Greasy in the Middle, Charged at the Rim: Fitting Two Helices to a Lectin-Like Domain

How does a small protein hold on to a surface that is oily in one place and charged a few steps away? The target here is a Jacalin-type lectin domain-containing protein from Alphaproteobacteria, and the binder is a 77-residue miniprotein. Structures and binding effects alike are computed, the latter from a model's own judgment of the interface, and nothing has been measured.

Target sequence: MKTFIYTFSILLYLILSTNKTFGAEFTIEGWGTEKQPTLFSYDSEKLFIVWTSKVQNVSSLGIRSVGECGGTIEIIDGQQIQNIMCESRNKYGKFNFKTNKAKGDAGEGAGNANTQSFIFVGGDGVWGDFVGVKCIGAYFGMPESHFMWKGKCNVPDSLIKNTKEKIANFKEDN

Starting binder sequence: SLEDAADRLFDSMANYASLFGEISEALDELLDALSSDDDDDDDEAIARLYERLRSLSSASDGEAARMSSLMDEIEEE

Predicted complex (target, then binder):
């Protein structure tokens, strides 16, 4: 029953939310569920976390995607390193991005917040030109294994313009 | 009454959704602080944003518990 409450509340949030997009900035807003992470505190100064999730997101272009993330988070000598791969898929193709350096709360879960850098490392359809785009993201854990996530990328104006043109001219060919 | 419990459940769901909005705003501010400015004031602003997120986490936990209690009340009726 709790899952239905959280799902409905998130749907209500999505209905009440409005996003306005300005300029060449590319953003992603996401919501997801995470598997309870496996945590190894194998040294007094070291932590290794295995994390996986399913995610839905909406980009600043208004495109909704679904996808998955998986990878690791390590704390070594007070420094947090993420190595999480995500894949998001929509009508116009797919894109892959990978996180790396991170700051904030180590680990995931309700009340934990962290930020990370990420980079687009793959994609097809209209998203292939995003490979190499560097971004920052912010994560916040919610009750019952839910989380919110946002990403922000500064991209060339030509990339956004070209992507919008590809979307506008998209046709379901034979 | 059942009608009173259902009204309070809807209010609790709306409050929970409103908390998502506040979290979303805090995340936007956090990303803005990290992406464009190198000022020393950014460290203090980031610390305040983490404290706000922790407060919102506590409020979210409280509202989730309230919703669960209201659902139990409706089931009993």

The target's site is built largely from strands. Phe140, Met142, Pro143 and Met148 offer oily surface, while Lys103, Lys150, Lys152, Glu29 and Asp105 bring charge close by. A side chain that suits one part may be badly placed in the other. The model does not place the starting binder on the target with confidence, so it gives no dependable contacts to reason from. This starting binder is the first reference, and each design below is compared with the reference of its moment.

True or false: changing leucine 53 to glutamine would boost the binder's predicted affinity for the target.

False; predicted affinity stays about level. Residue 53 is on the binder's second helix. The change swaps an oily side chain for a polar one of similar length, but neither version is placed confidently, so the contacts cannot explain the result. The reference keeps Leu53.

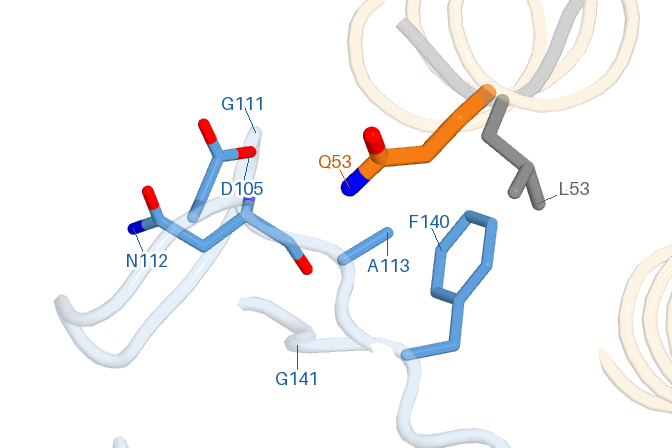
Leucine 53 to glutamine, with the old side chain in gray, the new one in orange and target residues including Asp105, Ala113 and Phe140 in blue. These views use one predicted model apiece and draw its polar contacts as dashes; the text follows the consensus of the predictions, so the two can differ.

Could you give an estimate of whether serine 57 to lysine strengthens, weakens or preserves binding to the target?

Strengthens, by the model's estimate. Ser57, also on the second helix, has no dependable contact to report. Lys57 lies against the target's Ala110, Gly111 and Phe140. Lysine's long, partly oily chain probably helps it cover this surface in a way that short serine cannot. Lys57 is carried forward into the new reference.

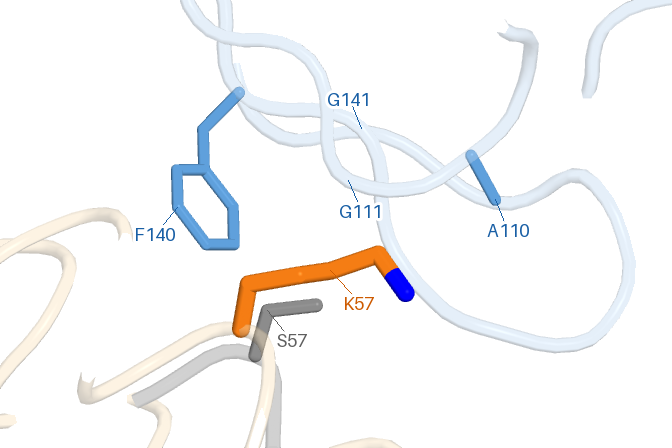
Serine 57 to lysine, shown with the target's Ala110, Gly111, Phe140 and Gly141.

Explain how serine 58 to valine changes binding to the target.

It is predicted to improve binding. Yet residue 58, next along the second helix, has no lasting contact with the target as valine, and had none to report as serine. The contacts therefore leave the gain unexplained. Val58 joins Lys57 in the reference.

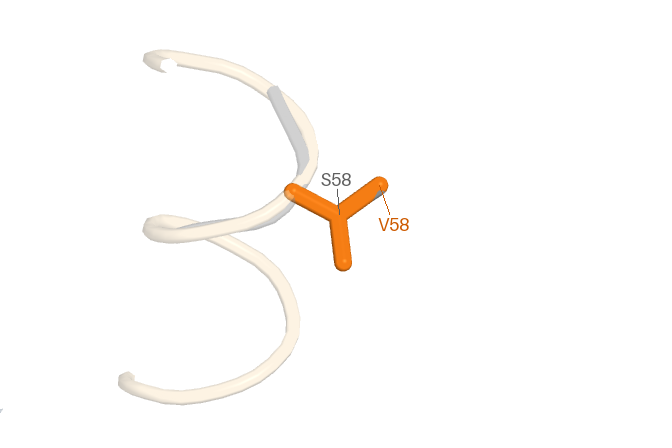
Serine 58 to valine, with the old binder laid onto the new pose and no target residue close enough to be drawn.

Will the target be bound less tightly after leucine 34 is changed to alanine?

No, more tightly, according to the prediction. Residue 34 is on the first helix and rests against the target's Thr115 both before and after, even though alanine is much smaller. Elsewhere, the binder's Leu27 gains contact with the target's Ala138. Perhaps less bulk at 34 lets its neighbors settle better. Ala34 is carried forward.

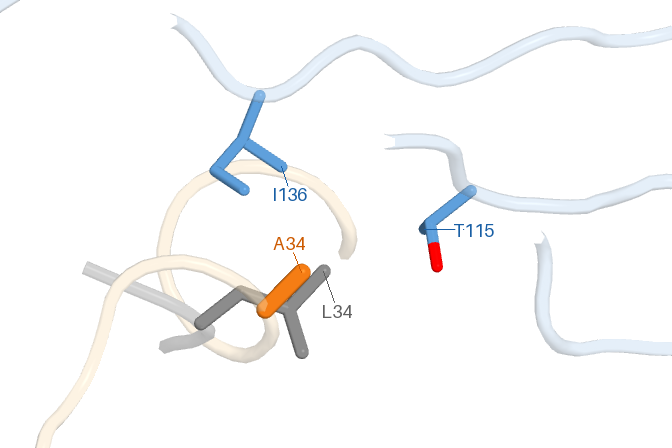
Leucine 34 to alanine, shown with the target's Thr115 and Ile136.

Is the design with leucine 56 changed to methionine worse at binding than the reference?

Yes, far worse, the model predicts. Leu56, on the second helix, only grazes the target's Phe140, and Met56 loses even that. The binder's Ser24, on the other helix, also loses its contact with Met148. These are small losses beside so large a predicted drop, so the contacts explain it only in part. Leu56 stays.

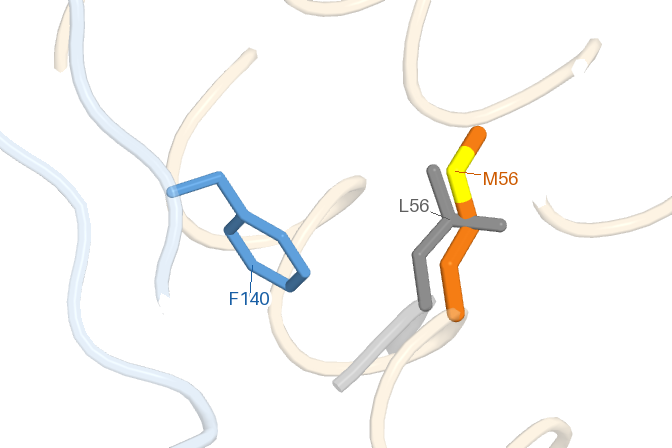
Leucine 56 to methionine, shown with the target's Phe140.

Is predicted binding gained or reduced with leucine 27 to glutamate?

Reduced, and by a wide margin. On the first helix, Leu27 lies against the target's Ala138, Phe140 and Met148. With Glu27 the model can no longer place this residue confidently. The likely reason is that a negative charge is poorly suited to such an oily patch. The reference keeps Leu27.

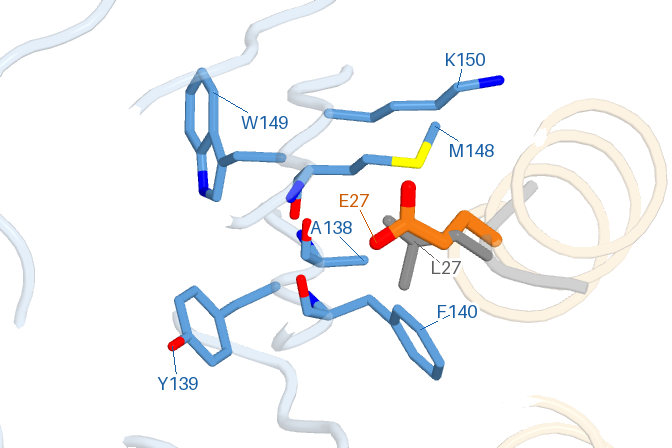
Leucine 27 to glutamate, shown with target residues including Ala138, Phe140, Met148 and Lys150.

True or false: serine 60 to isoleucine would boost the binder's predicted affinity for the target.

True; predicted affinity goes up. On the second helix, Ser60 touches the target's Pro143, and Ile60 reaches Met142 as well. Elsewhere, the binder's Phe20 gains contact with Trp31, and the Lys57 side chain gains a hydrogen bond to the backbone of Gly141. A larger, oily side chain probably suits the Met142 and Pro143 surface better than small, polar serine. Ile60 enters the reference, alongside Lys57, Val58 and Ala34.

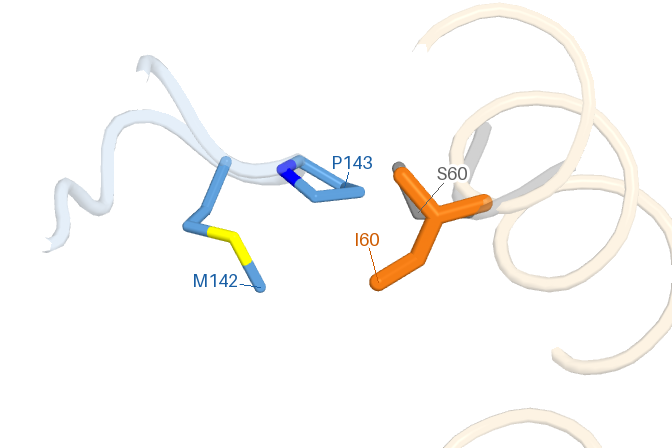
Serine 60 to isoleucine, shown with the target's Met142 and Pro143.

What is the estimate for leucine 31 to valine: does it strengthen, weaken or preserve binding to the target?

It roughly preserves binding, by the model's estimate. Leu31, on the first helix, lies across the target's Ile136, Gly137, Ala138, Lys150, Gly151 and Lys152. The shorter Val31 gives up Ile136 and Gly151 but keeps the rest. Around it, the binder's Leu30 gains Ala138 and Tyr50 gains Asp105, while Phe20 loses Trp31, Leu27 loses Tyr139 and Asp28 no longer lies against Lys150. These gains and losses may roughly cancel. Leu31 stays.

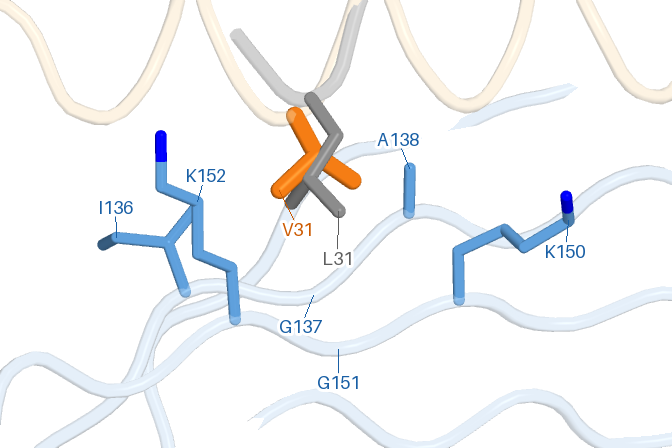
Leucine 31 to valine, shown with target residues including Ile136, Ala138, Lys150 and Lys152.

How does isoleucine 60 to phenylalanine change binding to the target?

It is predicted to erode binding severely. Phe60 still touches Met142 and Pro143, as Ile60 does, but the surroundings change. Lys57 loses its hydrogen bond to the backbone of Gly141, and the binder's Ala64 loses Pro143. Met13 and Tyr16 of the binder instead meet Phe4, Ile5 and Phe8 near the start of the target chain. The bulky ring may simply be too large for this spot. Ile60 stays.

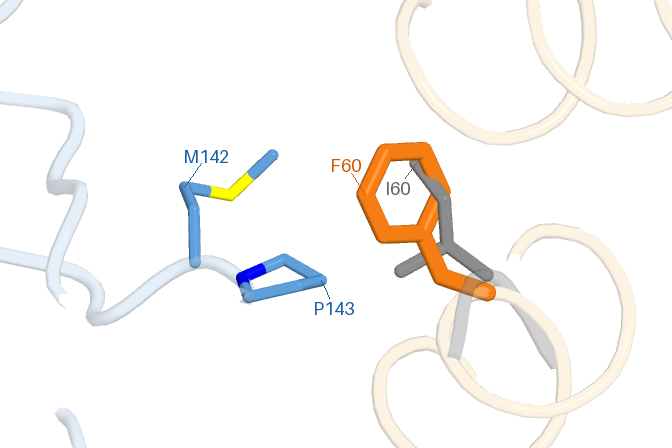
Isoleucine 60 to phenylalanine, with the old binder laid onto the new pose and the target's Met142 and Pro143 drawn.

Will the target be bound less tightly after serine 35 is changed to threonine?

No, about equally tightly, as predicted. Ser35, on the first helix, only brushes the target's Ile136 and Lys152. Thr35, with one extra methyl group, makes a firmer contact with Ile136. That small addition brings no clear predicted benefit, perhaps because this position matters little. Ser35 stays.

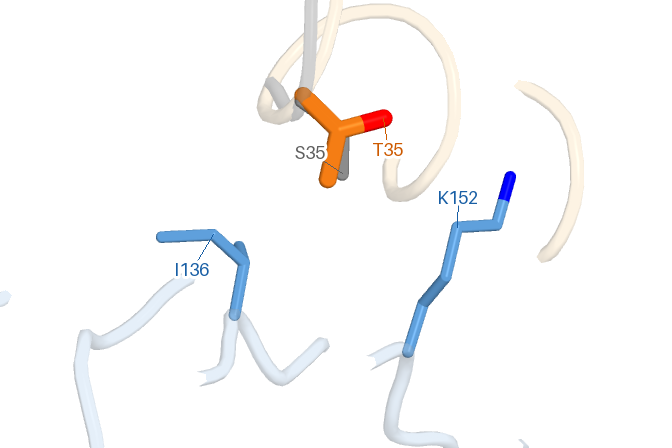
Serine 35 to threonine, shown with the target's Ile136 and Lys152.

Is the design with isoleucine 23 changed to tryptophan worse at binding than the reference?

Yes, far worse, by prediction. Ile23, on the first helix, nestles against the target's Phe140, Met142 and Met148. Trp23 is oily too, but the model loses confidence in where it goes. Its much greater size is the probable obstacle, since its character is not out of keeping with the patch. Ile23 stays.

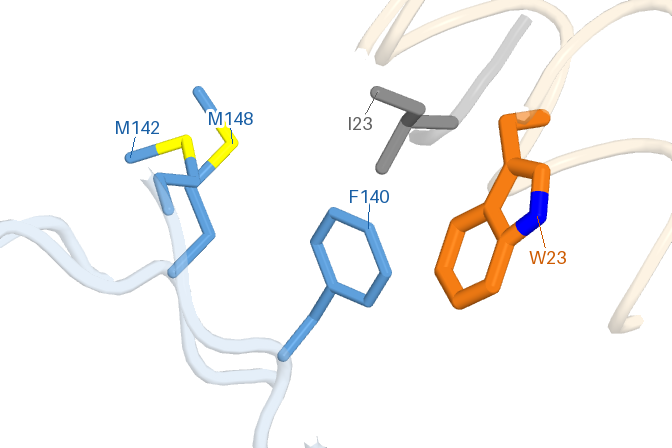
Isoleucine 23 to tryptophan, shown with the target's Phe140, Met142 and Met148.

Is predicted binding gained or reduced with alanine 34 to proline?

Reduced, by a large amount. Ala34 touches the target's Thr115; Pro34 has no lasting contact, and the whole binder shifts in the model. Ser24 loses Met148 and Leu27 loses Tyr139, while Asp28 moves away from the like-charged Glu29 of the target. Proline tends to disrupt helices, which is a likely cause here. Ala34 stays.

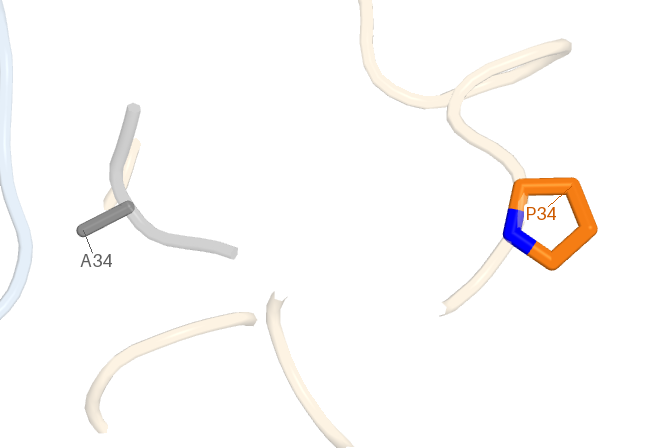
Alanine 34 to proline, with the old binder laid onto the new pose and no target residue close enough to be drawn.

True or false: leucine 53 to isoleucine would boost the binder's predicted affinity for the target.

False; predicted affinity goes down sharply. In the current reference Leu53 has a confident place, against the target's Ala113 and Phe140. Ile53 keeps Phe140 but loses Ala113, which the binder's Tyr50 loses too. Ser24 also loses Met148, and Asp28 is no longer close to Glu29. Leu30 gains Ala138 and Lys57 gains Ala110, evidently without making up the difference. The two side chains are equally oily and equal in size, so shape is the likelier issue. Leu53 stays.

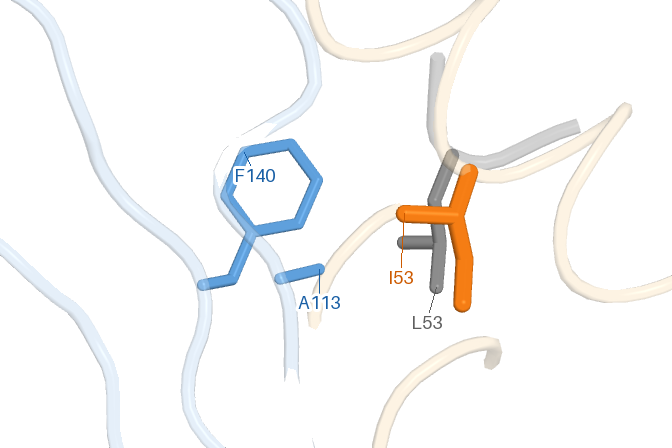
Leucine 53 to isoleucine, shown with the target's Ala113 and Phe140.

How would you estimate leucine 31 to lysine: does it strengthen, weaken or preserve binding to the target?

It weakens binding greatly, by the model's estimate. Leu31 has broad contact with the target, from Ile136 to Ala138 and from Lys150 to Lys152. Lys31 has no confident placement. A positive charge is probably unwelcome beside Lys150 and Lys152, whereas the uncharged valine tried here earlier was tolerated. Leu31 stays.

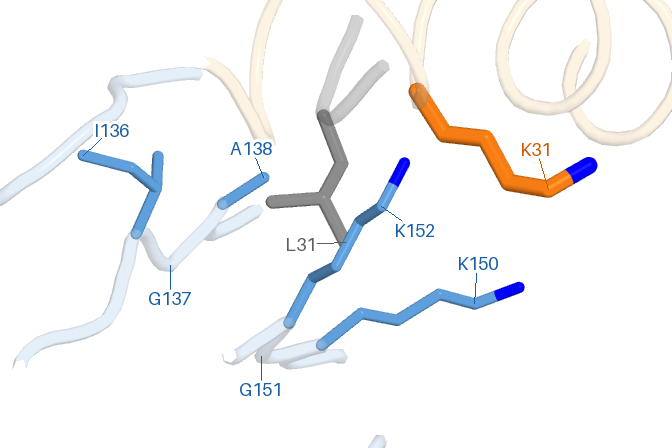
Leucine 31 to lysine, with the variant laid onto the earlier design's pose and target residues including Ile136, Ala138, Lys150 and Lys152 drawn.

Explain briefly how serine 35 to arginine changes binding to the target.

It leaves predicted binding about as it is. Where Ser35 only brushes Ile136 and Lys152, Arg35 lies against both, forms a salt bridge with the target's Glu25 and hydrogen-bonds to Asn154. On paper that is a richer set of contacts, yet no clear gain is predicted. Perhaps the closeness of positively charged Lys152 offsets some of the benefit. Ser35 stays.

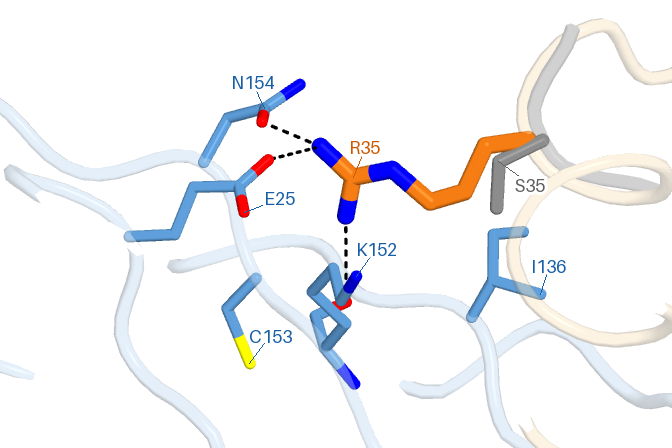
Serine 35 to arginine, with the old binder laid onto the new pose and target residues including Glu25, Ile136, Lys152 and Asn154 drawn.

Will the target be bound less tightly after isoleucine 23 is changed to lysine?

Yes, much less tightly, the model predicts. Ile23 sits against Phe140, Met142 and Met148, and Lys23 has no confident placement there. A charged side chain is probably a poor partner for three oily ones. Ile23 stays.

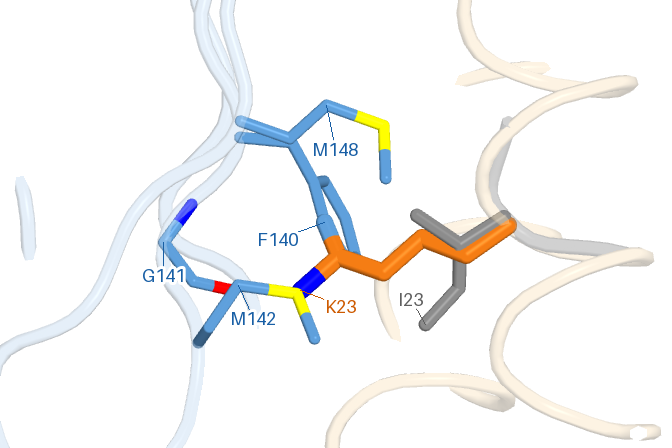
Isoleucine 23 to lysine, shown with the target's Phe140, Gly141, Met142 and Met148.

Is the design with leucine 27 changed to tyrosine worse at binding than the reference?

Yes, far worse, as modelled. Tyr27 keeps all of Leu27's contacts, with Ala138, Tyr139, Phe140, Met148 and Lys150. It adds Trp149, and its side chain hydrogen-bonds to the backbone of Ala138, Trp149 and Lys150. Nearby, though, Ile23 and Ser24 both lose Met148, and Ser24's backbone loses its hydrogen bond to Lys150. Met13 and Tyr16 turn to Phe4, Phe8 and Ser9 of the target. The larger side chain may displace its neighbors, costing more than it brings. Leu27 stays.

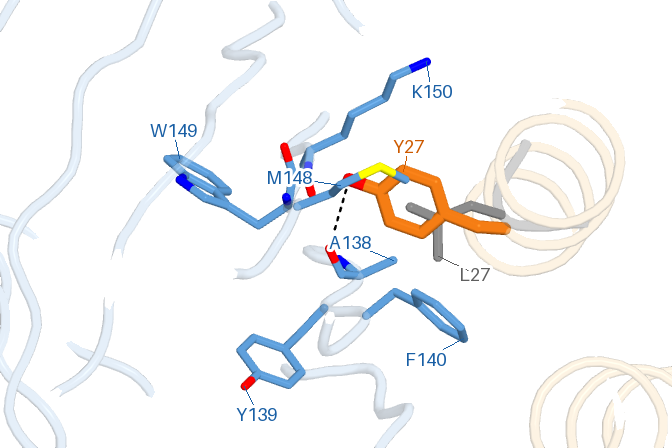
Leucine 27 to tyrosine, with the old binder laid onto the new pose and target residues including Ala138, Phe140, Met148 and Lys150 drawn.

Is predicted binding gained or reduced with isoleucine 60 to valine?

Reduced, plainly. Val60 keeps Pro143 but gives up Met142. On the first helix, Phe20 and Ser24 lose Met148, and Leu27 loses Tyr139. Valine is one carbon shorter, which probably leaves it short of Met142. Ile60 stays.

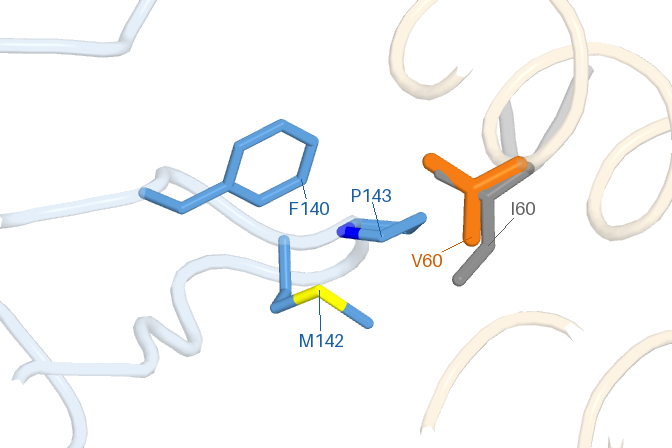
Isoleucine 60 to valine, shown with the target's Phe140, Met142 and Pro143.

The overall best is therefore the reference carrying Ala34, Lys57, Val58 and Ile60. It is predicted to bind far better than the starting binder, and the model now places its interface with confidence.

Final binder sequence: SLEDAADRLFDSMANYASLFGEISEALDELLDAASSDDDDDDDEAIARLYERLRSLKVAIDGEAARMSSLMDEIEEE

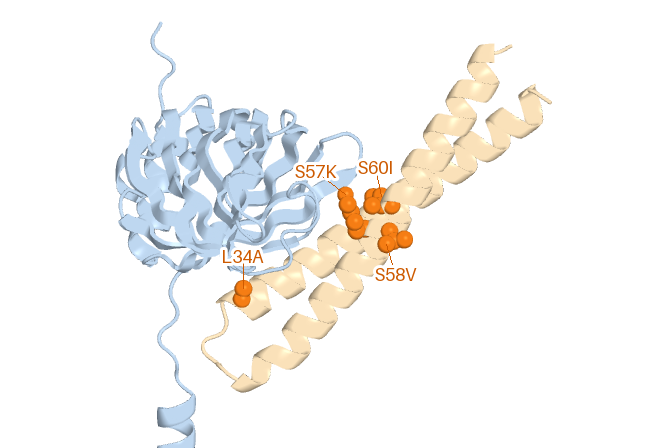
The whole final complex, with the target in pale blue, the binder in pale orange and the side chains that differ from the start as orange spheres.

What does this target want from a binder? The predictions favor an oily core of carefully sized side chains. On the first helix, Ile23 and Leu27 cover Phe140 and Met148. Charge at either position is predicted to be very costly, and so are the larger aromatic side chains tried there. Leu31 can shrink to valine with little predicted effect, but should not become lysine. On the second helix, position 60 favors isoleucine over serine, valine or phenylalanine: long enough to meet Met142 and Pro143, without the bulk of a ring. Leucine is the safer choice at 53, since isoleucine is predicted to be much worse; the neutral result for glutamine came before the binder had a confident placement, and says little about the final interface.

Around that core, Lys57 combines contact with Phe140 and a hydrogen bond to the backbone of Gly141. In the final model, Asp28 and Asp32 pair with Lys150 and Lys152, Arg54 pairs with Asp105, and the Tyr50 side chain hydrogen-bonds to the backbone of Lys103. These four were never varied, so their worth is plausible rather than tested. Position 34 favors small alanine and should not be proline, while 35 accepts serine, threonine or arginine with little predicted change.

Two results call for humility. Val58 helps and Met56 hurts in the predictions, though neither touches the target steadily. Nor do more contacts guarantee a better design, as tyrosine at 27 shows. The predictions favor filling the oily patch snugly, matching charges at its rim, and checking that a new side chain does not disturb its neighbors.